A binder at this site on a DUF177 domain-containing protein from Verrucomicrobiota had to satisfy an exposed strand edge, scattered carboxylates and nonpolar patches at once. All structures and outcomes described here are unverified predictions from a structural model, not measurements.

Target sequence: MKVHLHQIPQGGTLLIEGEEDASFLGLEEADARALSPVRYALDVGLSDGGLFATGWVEVEVELRCVACLETYPTKVRIDPFALQKELDGRELVDLTEEIREDIHLALPSYPRCDAEGERACPASFPRASATESSGAVAWDALDKLKNKD

Starting binder: DRRRRRRRRRRSRAEIEWMRFQAKLKIIMRKLRRAVKRTIFSLIGGELSEEELERLDRALKKFFRKLFREIVSPLEEEFKRFFRRRFERRFRRQ

Here is the predicted structure of the unmutated complex.
Amino acid sequence: MKVHLHQIPQGGTLLIEGEEDASFLGLEEADARALSPVRYALDVGLSDGGLFATGWVEVEVELRCVACLETYPTKVRIDPFALQKELDGRELVDLTEEIREDIHLALPSYPRCDAEGERACPASFPRASATESSGAVAWDALDKLKNKD
Amino acid sequence: DRRRRRRRRRRSRAEIEWMRFQAKLKIIMRKLRRAVKRTIFSLIGGELSEEELERLDRALKKFFRKLFREIVSPLEEEFKRFFRRRFERRFRRQ
């Protein structure tokens, strides 16, 4: 996903919209697969010798549930998406790496096919061995770290 | 048309500076979320079930999304209004 700097108006932004083939994501490293192109809408601007972009990015992906090991579809949407990039004198600026990084960060660390509550996970049908006390303590610790501010 | 479009959009200087500030703020909040996630997982991640870890991750994402909207959305209209009034006449002809 590339932008020519001269296309960006001095008194405005360049809105870029569309789809990009998802192969640049390298999802195989996360045991994932793209089910759609990467869709985007970005306002791109220049200020103080740098490039900024804001908007949204999304892609549908297939993930592997860590519990039942079956694959399931989900949508990764980053809204709002934002980036800033220092310019190095090149006319053509490539936004691909920033988008790839944010999509990987948005992937769940422990994918579950029942995460959205719309389907049952086959592995969660029997509750034979789960110990829940450790998780409850961790959750309470996180809540205590949050301030009301 | 290959489902790709590029359109130039006129923006006041105030809007451009707001969009740049918004981008910077979003990047800062992303780095903060990443640091908080790493810290929590390094302290207690080995004691959590896979289900509990995913719940934690979803809660962190919801928290930072809400934080961004609570900070950014109320400021945008005031920021634009202030700069639009101050600079609109100077840049009208550009």

The arginine-rich binder began with a strand paired to target Leu15 and Glu17. Its first helix lay across target Phe52 and Gln84, and its second reached toward target Pro80 and Ala106. Each round made substitutions in the template, the best binder up to that point.

## Round 1: Arg4→Glu + Lys26→Arg

Binder Arg4 formed a salt bridge with target Glu20 and hydrogen-bonded to the Glu19 backbone, while Lys26 touched target Pro80 and Ala82. The variant was predicted to bind about as well as the template, which was retained. Glu4 hydrogen-bonded to target Tyr40, and Arg26 packed against Pro80 and Ala82, so new contacts may have offset those lost.

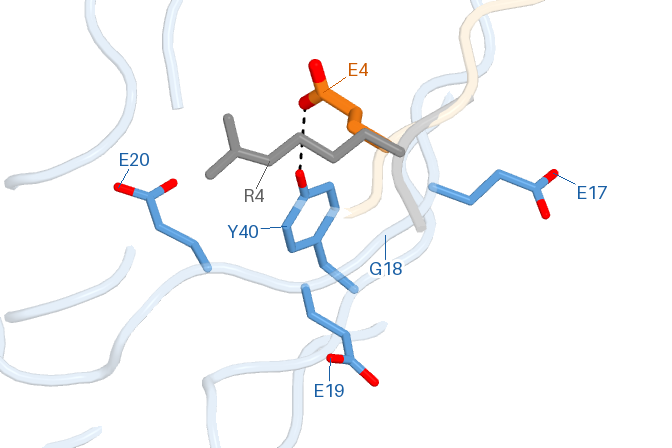
Arg4→Glu near target Glu19, Glu20 and Tyr40, with the old side chain gray, the new one orange and target residues blue. Each close-up shows one of several predicted models, with close polar atoms joined by dashes; the discussion ignores those that don't recur across predictions.

## Round 2: Pro74→Ile

Pro74, in the binder's second helix, had no steady target contact. With isoleucine there, recognition was expected to improve, and the variant became the template. Ile74 also made no steady contact, but the pose shifted: binder Met19 reached target Thr54 and Lys24 paired with target Asp48, while Arg11 lost contacts. Proline lacks a backbone amide hydrogen, so replacing it may have regularized the helix.

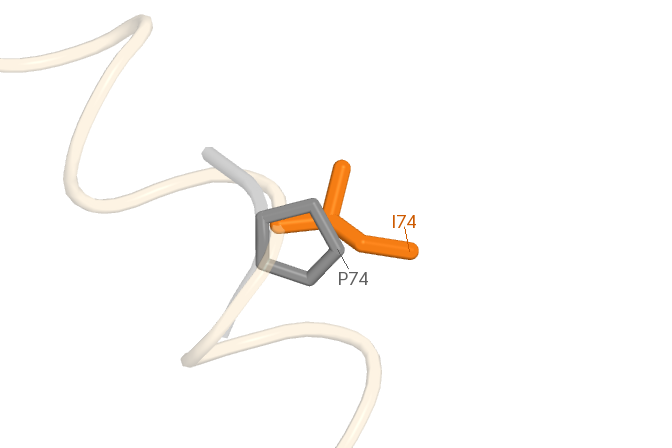
Pro74→Ile, with the old binder laid onto the new pose and no target residue close enough to draw.

## Round 3: Arg6→Tyr + Arg69→Asp

Binder Arg6 hydrogen-bonded to the target Lys2 backbone and lay against Ile16, whereas Arg69 grazed target Asp79 and Pro80. The pair was computed to underperform the template and was dropped. Tyr6 packed against target Leu14 and Ile16 without the hydrogen bond, Asp69 had no steady partner, and binder Lys61 and Arg65 lost contacts. Repulsion between Asp69 and target Asp79 may have contributed.

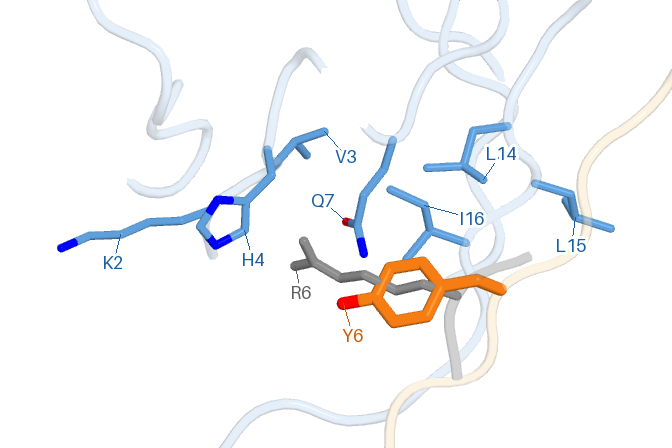
Arg6→Tyr near target Lys2, Leu14 and Ile16.

## Round 4: Lys61→Trp + Lys62→Val

In the second helix, Lys61 formed a salt bridge with target Glu101, Lys62 hydrogen-bonded to the target backbone at Leu105 and Leu107, and both leaned on Leu105. This variant was predicted to be a far weaker binder and was discarded. No reliable pose emerged. Neither replacement could reproduce lysine's long, charged reach, a plausible cause.

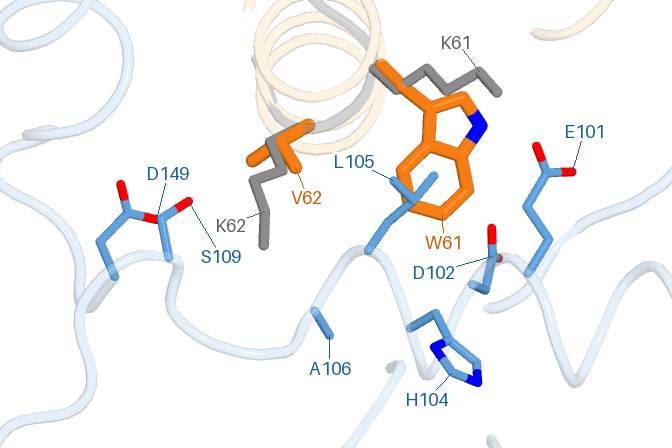
Lys61→Trp + Lys62→Val, laid onto the earlier pose, near target Glu101, Leu105 and Ala106.

## Round 5: Arg8→Gln + Ala23→Ile

Arg8, on the binder strand, hydrogen-bonded to the target Gln7 backbone and rested on Pro9. Ala23, in the first helix, brushed target Phe52 and residues 82–84. With both replaced, recognition was expected to deteriorate sharply, so the template stood. The complex could not be modelled confidently. Branched isoleucine may have crowded a tight space, although the loss of Arg8 could also have mattered.

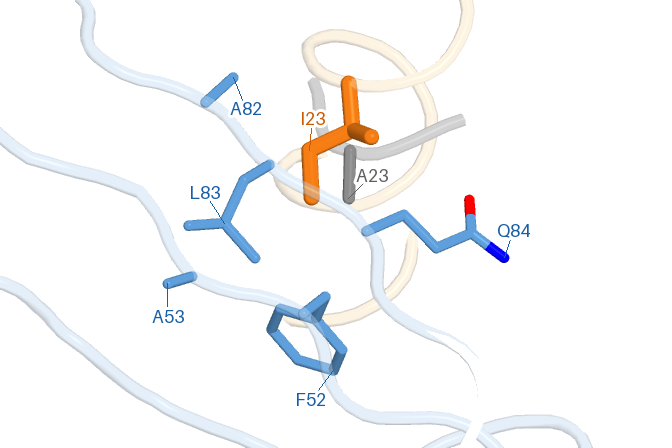
Ala23→Ile near target Phe52, Ala82, Leu83 and Gln84.

## Round 6: Arg20→Tyr

Arg20, in the first helix, hydrogen-bonded to target Ser47, paired with Asp48 and packed against Phe52. The substitution was computed to underperform the template and was not kept. Tyr20 still touched Ser47 and Phe52 and bonded to the target Leu46 backbone, but the salt bridge disappeared, as did binder Phe68's contact with target Pro80. The rigid ring may have altered how the helices sat.

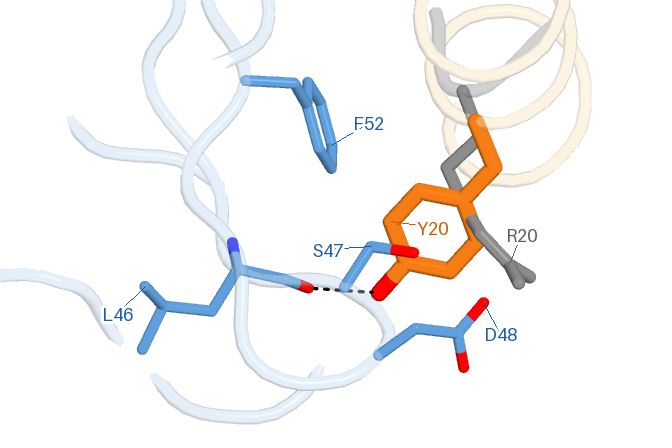
Arg20→Tyr near target Leu46, Ser47, Asp48 and Phe52.

## Round 7: Arg8→Phe

This round changed only Arg8, the binder's link to target Gln7 and Pro9. The variant was predicted to bind more weakly and was set aside. Phe8 packed against target Gln7, Pro9 and Leu14 but could not donate the hydrogen bond. The pose shifted and binder Lys61 lost target Glu101, suggesting that local packing came at a cost elsewhere.

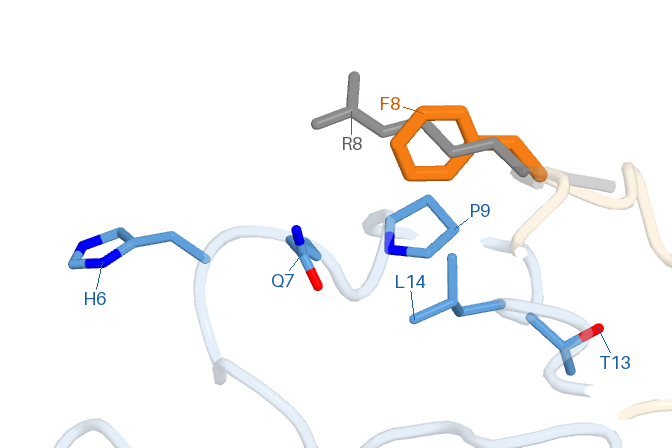
Arg8→Phe near target Gln7, Pro9 and Leu14.

## Round 8: Arg4→Gln + Arg58→Phe

Binder Arg4 was paired with target Glu20, and Arg58, in the second helix, only skimmed target His104 and Leu105. With these substitutions, recognition was expected to improve, and both entered the template. Gln4 held Glu20 through a hydrogen bond, while Phe58 packed against Leu105. An aromatic ring plausibly suited that exposed leucine, although neither substitution was tested alone.

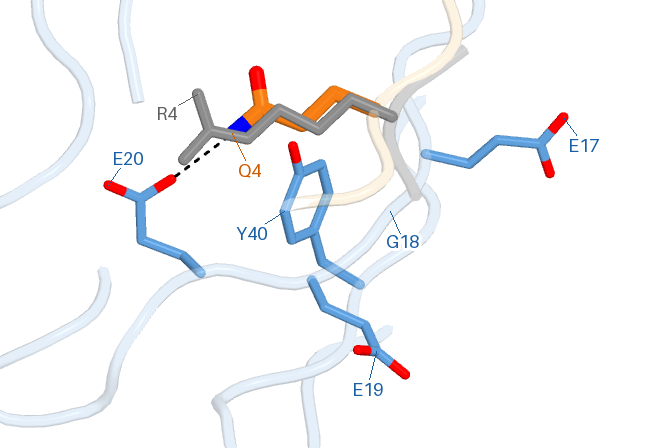
Arg4→Gln near target Glu19, Glu20 and Tyr40.

## Round 9: Arg65→Asp + Phe68→Ile

In the second helix, Arg65 lay against target Leu105 and Ala106, and Phe68 against target Pro80 and Ala82. The pair was computed to fall far short of the template and was rejected. Neither new residue kept a steady contact, the pose moved, and binder Phe58 left Leu105. The shorter side chains probably failed to span the gap, with Asp65 also bringing negative charge toward an acidic region.

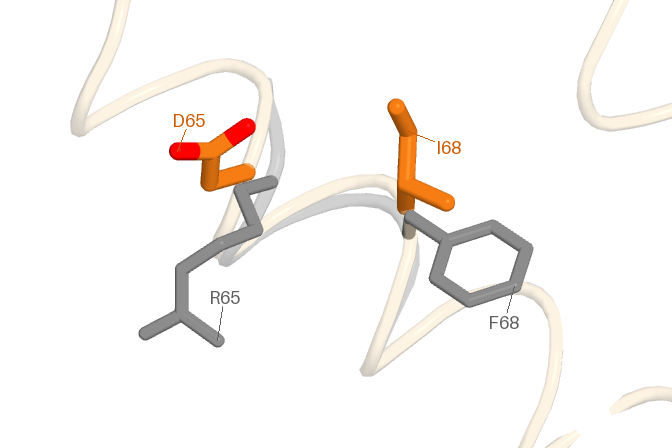
Arg65→Asp + Phe68→Ile, with the old binder laid onto the new pose and no target residue close enough to draw.

## Round 10: Arg5→Lys + Met19→Asp

Binder Arg5 held target Glu17 through backbone pairing and a salt bridge, while Met19, in the first helix, packed against target Asp43, Phe52 and Thr54. The variant was predicted to be a much weaker binder and was not adopted. It yielded no dependable pose. Lysine conserved the charge, so the likelier cause was a carboxylate placed against Phe52 and beside Asp43.

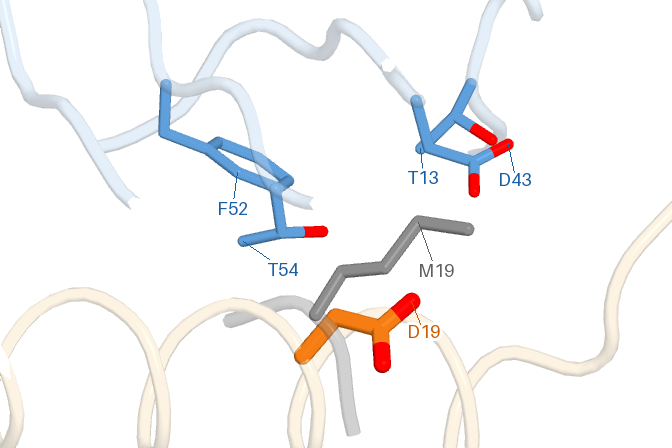
Met19→Asp near target Asp43, Phe52 and Thr54.

## Round 11: Gln4→Arg + Arg33→Tyr

Binder Gln4 hydrogen-bonded to target Glu20, and Arg33, in the first helix, had no steady target partner. After these changes, recognition was expected to deteriorate greatly, leaving the template in place. Arg4 recovered its original contacts and Tyr33 made none, yet binder Phe58, Lys61 and Lys62 lost interactions with target Glu101 or Leu105. The local contacts did not explain this distant loosening.

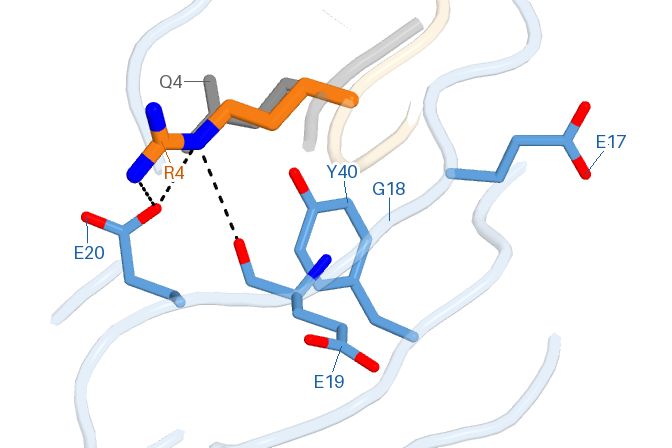
Gln4→Arg near target Glu19, Glu20 and Tyr40.

## Round 12: Arg20→His + Lys62→Gln

Binder Arg20 touched target Ser47 and Phe52, and Lys62 bonded to the target backbone at Leu105 and Leu107. The set was computed to underperform the template by a wide margin and was discarded. His20 preserved the arginine's contacts, whereas Gln62 merely grazed Leu105, which binder Phe58 also lost. This implicated the missing lysine without isolating it.

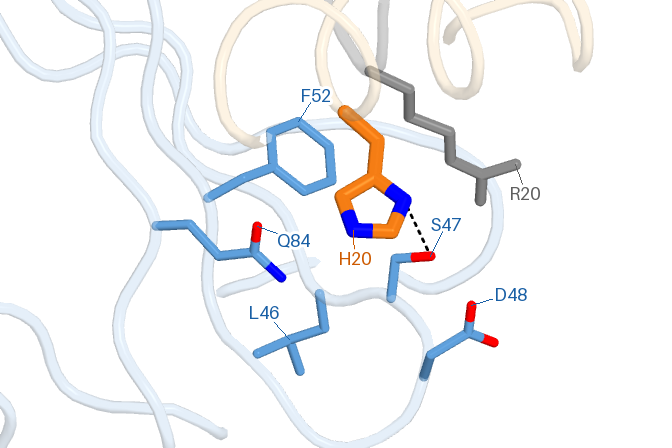
Arg20→His near target Ser47, Asp48 and Phe52.

## Round 13: Arg9→Gly + Arg20→Leu

Arg9, in the loop after the binder strand, paired its backbone with target Thr13 and lay against Leu15; Arg20 contacted target Ser47 and Phe52. The variant was predicted to be a stronger binder and became the template. Gly9 kept the backbone bond, and Leu20 packed against Phe52 alone. Along the strand, Gln4 gained target Lys2 and Ile16 as Arg6 lost them. Glycine may have eased the loop, or leucine may have fitted Phe52 better than the rings tried earlier.

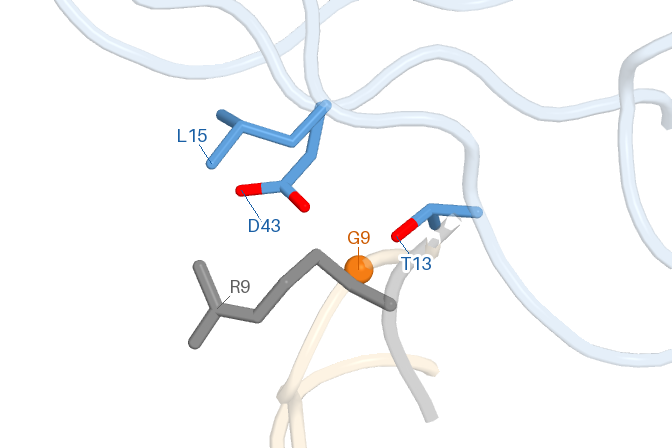
Arg9→Gly near target Thr13, Leu15 and Asp43.

## Round 14: Gln4→Met + Val72→Lys

Binder Gln4 now hydrogen-bonded to target Tyr40 and the Lys2 backbone and packed against Ile16. Val72, in the second helix, lightly touched target Pro80. With both substituted, recognition was expected to deteriorate severely, and the template was kept. No trustworthy pose was obtained. Methionine could not supply the amide's hydrogen bonds, although Lys72 might also have disturbed helix packing.

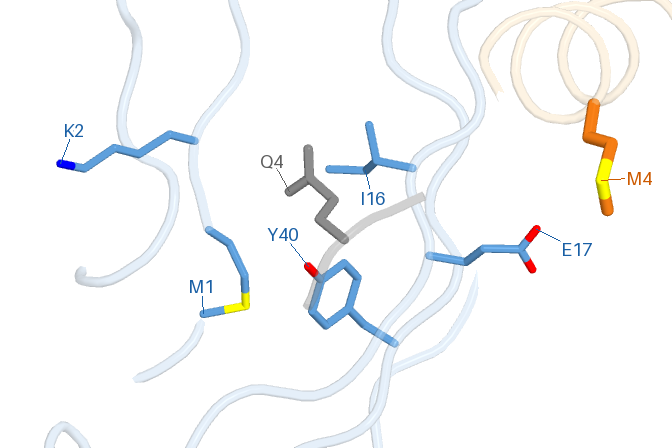
Gln4→Met, laid onto the earlier pose, near target Lys2, Ile16 and Tyr40.

## Round 15: Arg65→Gln

Binder Arg65 formed a salt bridge with target Asp102 and lay across Leu105 and Ala106. The substitution was computed to underperform the template and was dropped. Gln65 bonded to the Asp102 backbone and still touched Leu105, but lost the salt bridge and Ala106. Together with round 9, this suggested a preference for length and positive charge here.

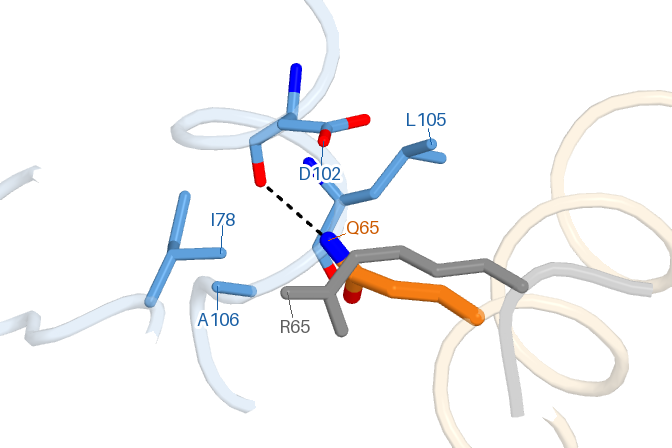
Arg65→Gln near target Asp102, Leu105 and Ala106.

## What the predictions favored

The best design came from round 13 and carried Arg4→Gln + Arg9→Gly + Arg20→Leu + Arg58→Phe + Pro74→Ile. It was predicted to bind far better than the starting design, through a confidently modelled interface.

Final binder: DRRQRRRRGRRSRAEIEWMLFQAKLKIIMRKLRRAVKRTIFSLIGGELSEEELERLDFALKKFFRKLFREIVSILEEEFKRFFRRRFERRFRRQ

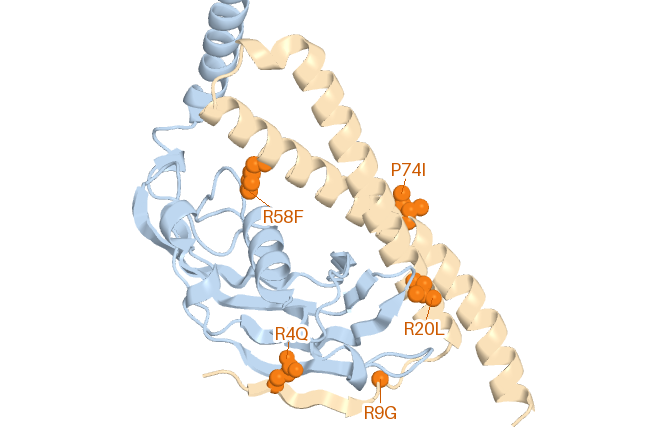
The final complex, with the target pale blue, the binder pale orange and side chains that differ from the start as orange spheres.

The predictions favored a binder strand and loop whose positions 5, 7 and 9 paired with the target backbone at Glu17, Leu15 and Thr13, supported by a polar Gln4 and by Arg8. In the first helix, they favored nonpolar Met19 and Leu20 and a small Ala23 over target Phe52. In the second, they favored Phe58 on target Leu105, Phe68 on target Ala82, and long cations at 61, 62 and 65 for target Glu101, the Leu105 and Leu107 backbone, and Asp102.

The models argued against proline at binder position 74, an aromatic ring at 8 or 20, acids at 19 or 65, and removal of the second helix's contacting cations. Only Pro74→Ile, Arg20→Tyr, Arg8→Phe and Arg65→Gln were tested alone, so the other preferences remained inferences from contacts and paired substitutions.